A methionine, its flexible, sulfur-bearing side chain projecting from a strand, is the landmark of the surface considered here. The target is deoxyuridine 5'-triphosphate nucleotidohydrolase from Pseudomonadota, and the binder is a 126-residue nanobody. All structures and binding outcomes below are computed, not measured.

Target sequence: MKSVDLKILDARMREYLPAYATPGSAGLDLRACTEASLVIEPGQTVLVPTGLAIHIGDPRYAAMILPRSGLGHKHGIVLGNLVGLIDSDYQGQLMVSTWNRGTQPFTLDPMERLAQLVIVPVQQVAFNVVEDFDASERGAGGFGSTGRG

Starting nanobody: QVQLVESGGGSVQAGGSLRLSCAASGNISSIQVFGWFRQAPGKEREGVAALLTGGGSTYYADSVKGRFTVSLDNAKNTVYLQMNSLKPEDTALYYCAAVSASYNADLFSAKDYEYWGQGTQVTVSA

The predicted pose of the binder on its target:
């Protein structure tokens, strides 16, 4: 299992540390580390602190912040940046850009599960700049070029 | 657009207090973060305090923690910076800043802020 450093920025989070809910879970819950409830109006985007920071420290990995499917589907609560990409050298607080794409106000209570964090492998590349590609069967062909079947 | 106008700067002896005000106008309902920055002569602009509008969370640079307090009066659309126990090192031009765009913000990185006031001078005598 990959080890990732976690820093607790708000002492309340000691009781709400992210954990995988099942052996097959891909995501770790992130919570609204706020002092009081806030209402997110339709169309509004609000930056919500999580009280936590991570340091991956290994450029073969990144983290993504994703919406929770229940909040997104039922309440229209998603991310203003669609996906939060967390670089391996980022050490600041994890923040959730929370967008109400729905038609009703949504009340976000302190410590409510708001989003999820997923650690993913990534590959950095170097480009070899060329004038032409070597020929291949597909070439520049897109739709239908190989589908004569 | 958002306009920010600071006031409340001045001269004070070490150990004194000042309260800076930042009046915000325009499309302020979209603002997600207010920040206070300062720039001493010959130095880079540095963040000193920030406030998240969605819930009122506040953050401070280590150099001002416990001495400065940021707050927001929604009725007046005015952000305050209360500065107590002032030191000569606090002498600087103080700027109010804001950002409306959704993103992972480094709260103390000036380049992440979209809107800026003109600044108000704070001078602290030994």
């Amino acid at each position: 299992m990959k080890s990732v450093d976690l820093k607790i920025l708000d002492a309340r989070m000691r009781e709400y540390l992210p954990a995988y809910a099942t052996p097959g879970s891909a995501g770790l819950d992130l919570r609204a580390c706020t002092e009081a409830s806030l209402v997110i109006e339709p169309g509004q985007t609000v930056l919500v602190p999580t009280g936590l920071a991570i340091h991956i420290g290994d450029p073969r990995y990144a983290a993504m912040i994703l919406p929770r499917s229940g909040l997104g589907h039922k309440h229209g609560i998603v991310l203003g940046n669609l996906v939060g990409l967390i670089d391996s050298d980022y050490q600041g607080q994890l923040m959730v850009s929370t967008w109400n794409r729905g038609t009703q106000p949504f009340t976000l209570d302190p410590m409510e599960r708001l989003a999820q964090l997923v650690i993913v492998p990534v590959q950095q590349v170097a480009f070899n700049v060329v004038e032409d590609f070597d020929a291949s069967e597909r070439g520049a062909g897109g739709f239908g070029s190989t589908g004569r079947g | 657009q958002v306009q920010l106008v600071e006031s409340g700067g001045g001269s004070v002896q070490a150990g004194g207090s000042l309260r800076l005000s930042c009046a915000a106008s325009g499309n302020i309902s979209s603002i997600q973060v207010f920040g206070w920055f300062r720039q001493a002569p010959g130095k880079e602009r540095e963040g000193v305090a920030a406030l998240l509008t969605g819930g009122g969370s506040t953050y401070y640079a280590d150099s001002v923690k416990g001495r400065f307090t940021v707050s927001l009066d929604n009725a007046k659309n005015t952000v305050y910076l209360q500065m107590n126990s002032l030191k000569p090192e606090d002498t600087a031009l103080y700027y109010c800043a804001a950002v409306s765009a959704s993103y992972n913000a480094d709260l103390f990185s000036a380049k992440d802020y979209e809107y800026w006031g003109q600044g108000t001078q704070v001078t602290v005598s030994a």

Numbering is sequential along each chain, not an antibody scheme. Each round mutates the incumbent, the best design so far. The first incumbent is the starting nanobody, which cannot be placed reliably on the target.

## Round 1: position 107

With L to K at position 107, in CDR3, predicted binding deteriorates relative to the incumbent. Neither version has a dependable pose, so contacts cannot explain the loss. L107 stays.

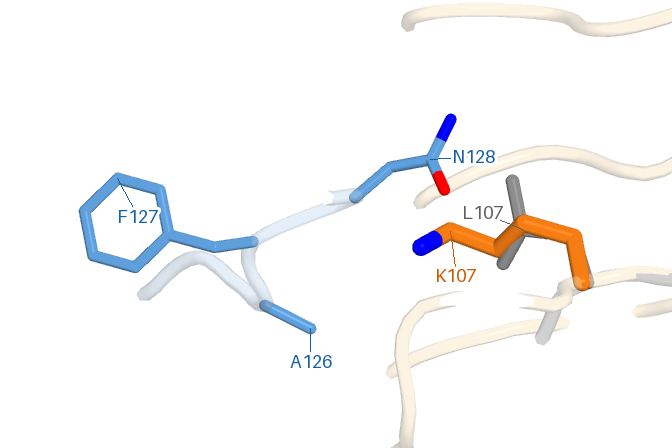
L to K at position 107, with the old binder laid onto the new pose, the old side chain gray, the new one orange and target A126, F127 and N128 blue. Here and below, any dashes link polar atoms that lie close in one sampled model; the text follows the consensus of the predictions, so the two can differ.

## Round 2: position 57

S to Y at position 57, within CDR2, has an essentially neutral influence on modelled binding. The nanobody's placement remains uncertain, and serine is kept.

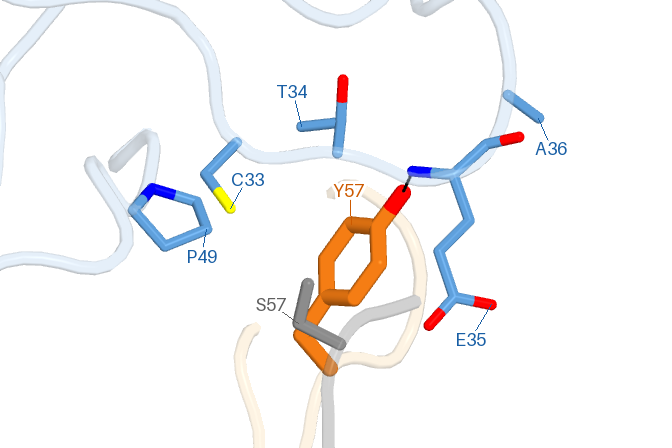
S to Y at position 57, with target T34, E35 and P49.

## Round 3: position 102

S to R at position 102, in CDR3, probably makes little difference to predicted binding. There is still no trustworthy interface to interpret, and the mutation is dropped.

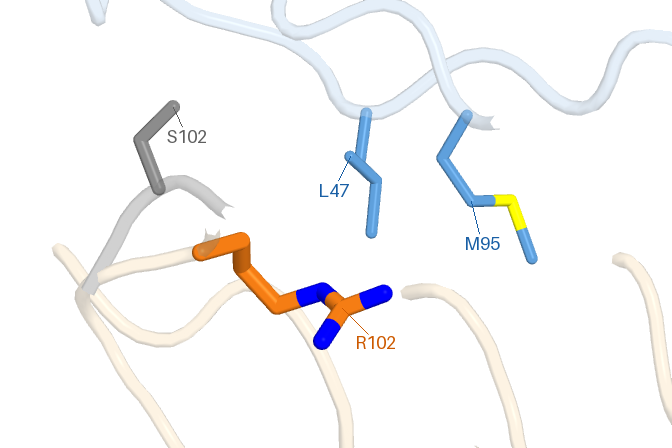
S to R at position 102, with the old binder laid onto the new pose and target L47 and M95 shown.

## Round 4: position 104

The mutation is N to Q at position 104, in CDR3, and the computed hold on the target is tighter. A credible pose emerges, in which Q104 lies against target I86 and M95 and hydrogen-bonds to the M95 backbone. Glutamine's extra methylene plausibly lets the amide reach that backbone while adding nonpolar contact. Q104 is carried forward.

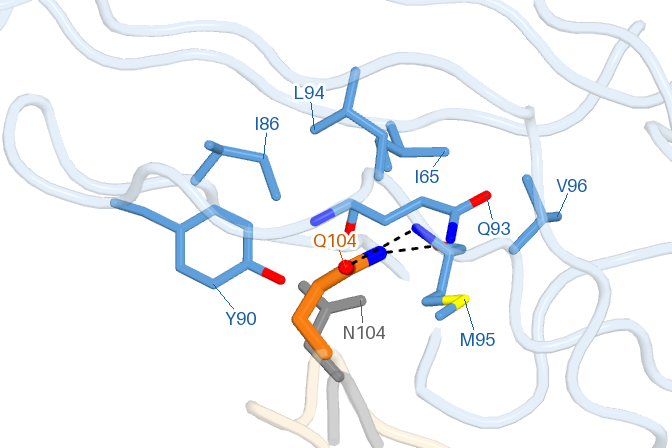
N to Q at position 104, with target I86, Y90 and M95.

## Round 5: position 59

With Y to S at position 59, in CDR2, modelled binding deteriorates. The tyrosine rests against target Q93 and hydrogen-bonds to it, whereas with serine the pose becomes uncertain. Serine keeps a hydroxyl but presumably lacks the ring's reach and surface. Y59 stays.

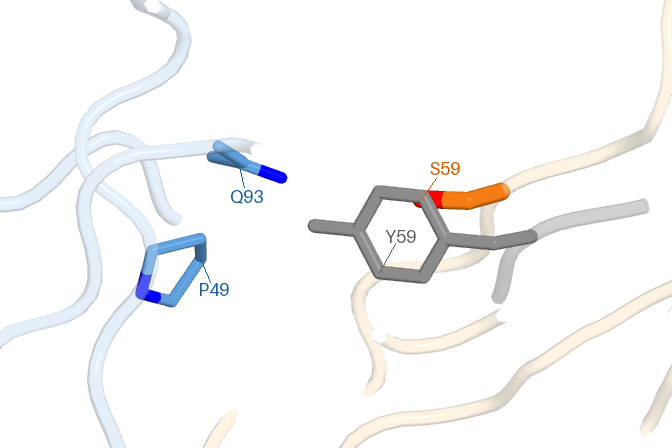
Y to S at position 59, with target P49 and Q93.

## Round 6: position 102

S to G at position 102 is predicted to disfavor binding. S102 has no persistent contact with the target, yet the glycine variant cannot be placed reliably. Added flexibility may unsettle the loop that presents binder Q104. Serine is retained.

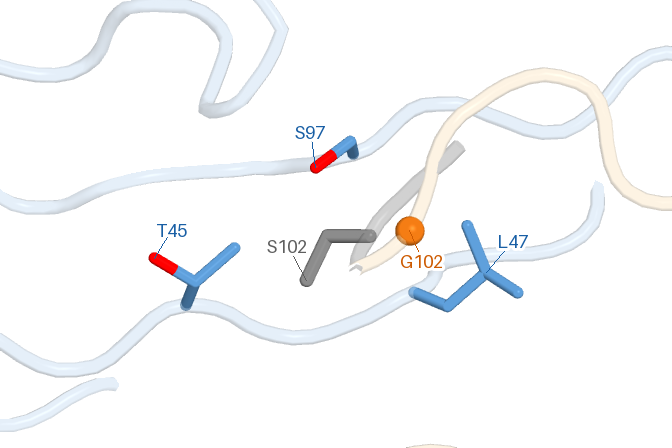
S to G at position 102, with target T45, L47 and S97.

## Round 7: position 57

S to F at position 57 is expected to improve binding. Serine only grazes target C33 and P49, while phenylalanine sits against T34 and P49, likely covering nonpolar surface that a small side chain leaves open.

Other contacts shift too. Binder L52 moves from target P49 to L47, binder Y59 trades its hydrogen bond to Q93 for packing against P49, and binder Q104 gains contact with target Y90. F57 joins the incumbent.

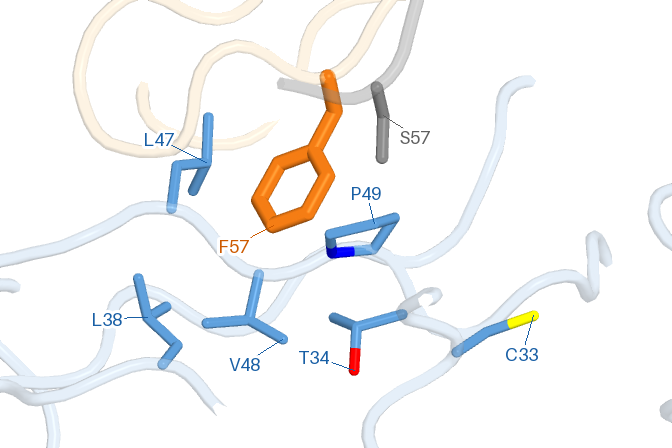
S to F at position 57, with target C33, T34 and P49.

## Round 8: position 57

The mutation is F to Y at position 57, and the predicted hold is looser. Tyrosine keeps target T34 but leaves P49 for E35, hydrogen-bonding to its backbone. Binder L52 slips back from target L47 to P49, and binder Q32 gains hydrogen bonds to the backbone of target T45 and L47. The new polar contacts apparently do not repay the altered packing, so F57 stays.

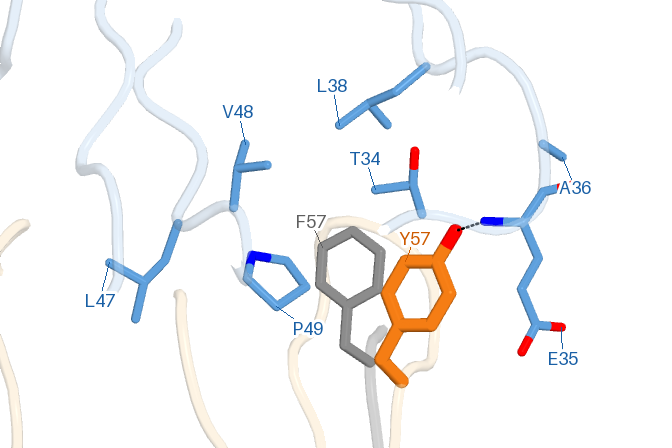
F to Y at position 57, with target T34, E35 and P49.

## Round 9: position 103

With Y to H at position 103, in CDR3, computed binding is about unchanged. Tyrosine leans on target N81 and S97, whereas histidine only brushes N81, L85, I86 and M95. Binder Q104 also stops packing against M95, and the contacts do not explain why these losses cost so little. The incumbent keeps Y103.

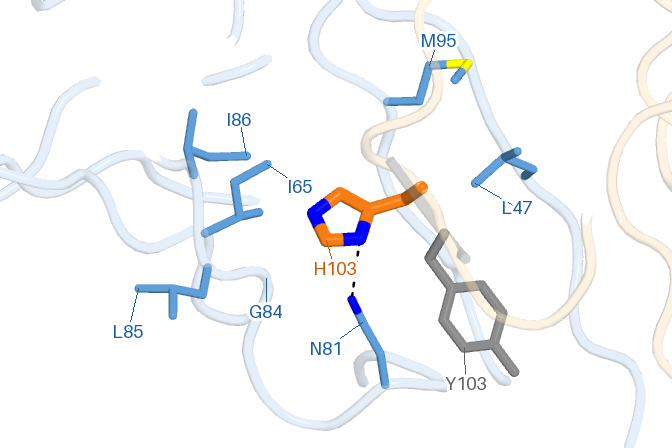
Y to H at position 103, with target N81, L85, I86 and M95.

## Round 10: position 105

A to V at position 105, within CDR3, favors binding in the prediction. Both residues hydrogen-bond through their backbone to target Y90, so the contacts offer no explanation. The branched valine may restrict the loop to a useful shape. V105 is carried forward.

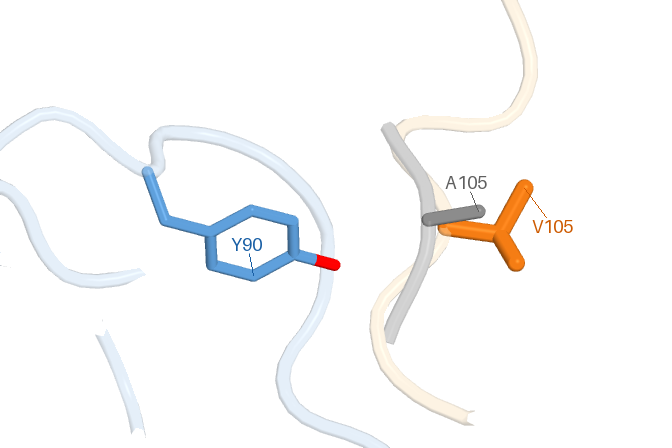
A to V at position 105, with target Y90.

## Round 11: position 52

L to M at position 52, in CDR2, is expected to impair binding. In this incumbent the leucine rests on target M95, and methionine reaches both L47 and M95. The wider contact does not help, perhaps because a more flexible chain costs more to hold still. L52 stays.

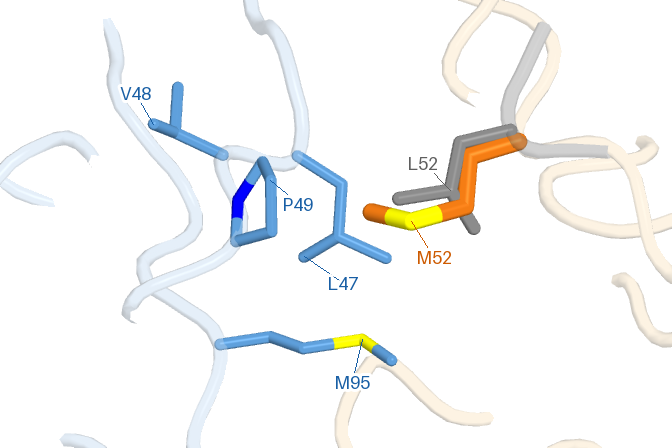
L to M at position 52, with target L47 and M95.

## Round 12: position 105

The mutation is V to S at position 105, and the modelled hold is far looser. The backbone hydrogen bond to target Y90 survives, but binder Y103 loses its packing against target L47, as does binder D106 against target G92. Since valine outperforms both alanine and serine, its bulk may support the surrounding loop. V105 is retained.

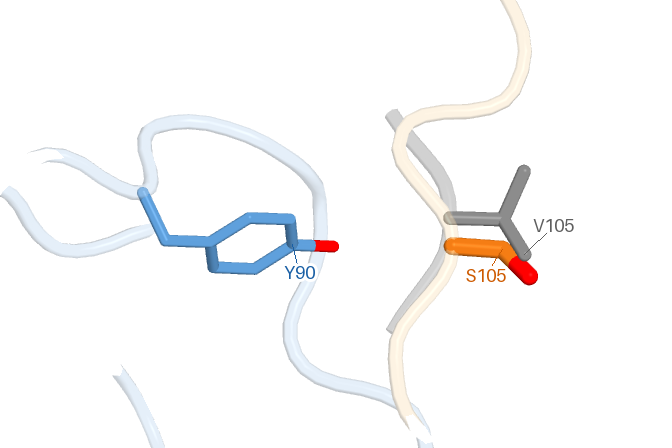
V to S at position 105, with target Y90.

## Round 13: positions 59 and 103

With Y to T at position 59 and Y to F at position 103, predicted binding deteriorates. Y59 lightly touches target P49 and Q93, while threonine makes no lasting contact. F103 keeps the tyrosine's contacts with target L47, N81 and S97. This hints at the lost ring at 59, as in round 5, but the mutations are not tested separately. Neither is kept.

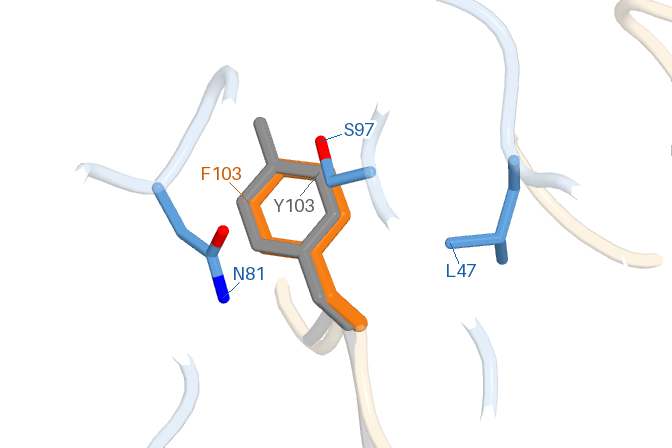
Y to F at position 103, with target L47, N81 and S97.

## Round 14: positions 59 and 103

Y to F at position 59 together with Y to N at position 103 favors computed binding. F59 settles against target P49, which the tyrosine only skims. N103 gives up target L47, keeps N81 and S97, and adds a hydrogen bond to N81. A ring on proline and an amide among polar residues are both sensible matches, though neither can take the credit alone. Both are carried forward.

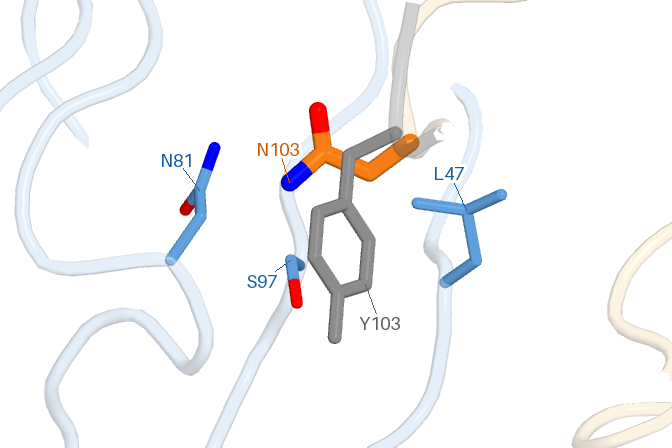
Y to N at position 103, with target L47, N81 and S97.

## Round 15: positions 33 and 103

V to L at position 33, in CDR1, combined with N to W at position 103, is expected to impair binding severely. Position 33 loses its faint contact with target L47. W103 spreads over target N81, G84, L85 and I86 without the hydrogen bond to N81. Binder Q104 loses its packing against I86 and M95 and its bond to the M95 backbone. Crowding by tryptophan is a plausible cause, although its effect is not isolated. Both mutations are dropped.

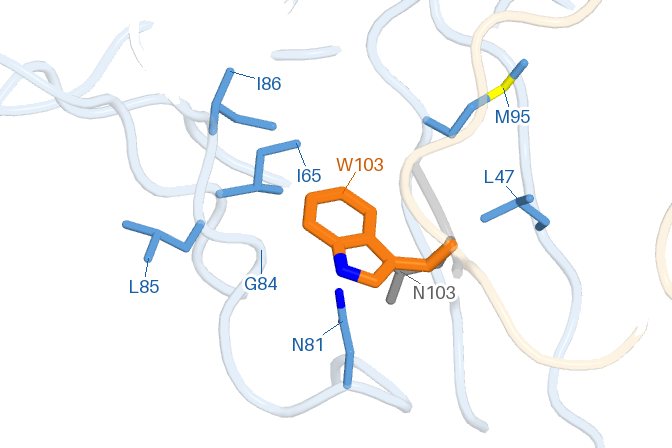
N to W at position 103, with target N81, G84, L85, I86 and M95.

## The resulting design

The best design overall comes from round 14: QVQLVESGGGSVQAGGSLRLSCAASGNISSIQVFGWFRQAPGKEREGVAALLTGGGFTFYADSVKGRFTVSLDNAKNTVYLQMNSLKPEDTALYYCAAVSASNQVDLFSAKDYEYWGQGTQVTVSA

It differs from the start by F57, F59, N103, Q104 and V105. Its predicted binding is far better, and its interface is modelled with confidence.

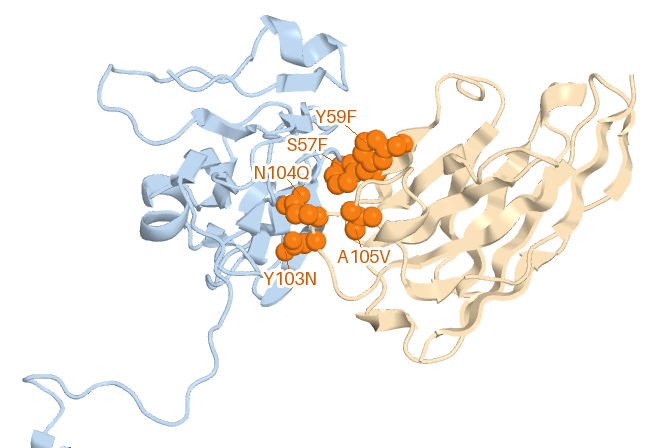
The final complex, with the target pale blue, the binder pale orange and the side chains that differ from the start as orange spheres.

In CDR2, the predictions favor nonpolar packing: F57 against target T34, L38 and P49, F59 against P49, and L52 against L47 and M95.

In CDR3, they favor a glutamine at 104 that lies against target I86, Y90 and M95 and bonds to the M95 backbone. Valine is preferred at 105, where the backbone bonds to target Y90. Position 103 tolerates tyrosine or histidine, but the best design pairs F59 with an asparagine here that bonds to target N81. Binder D106 and L107 complete the interface, on target G92 and M95 respectively.

The predictions argue against methionine at 52, tyrosine in place of F57, serine at 59 or especially 105, glycine at 102 and, on the starting design, lysine at 107. Threonine at 59 and tryptophan at 103 are also suspect, on evidence from paired mutations only.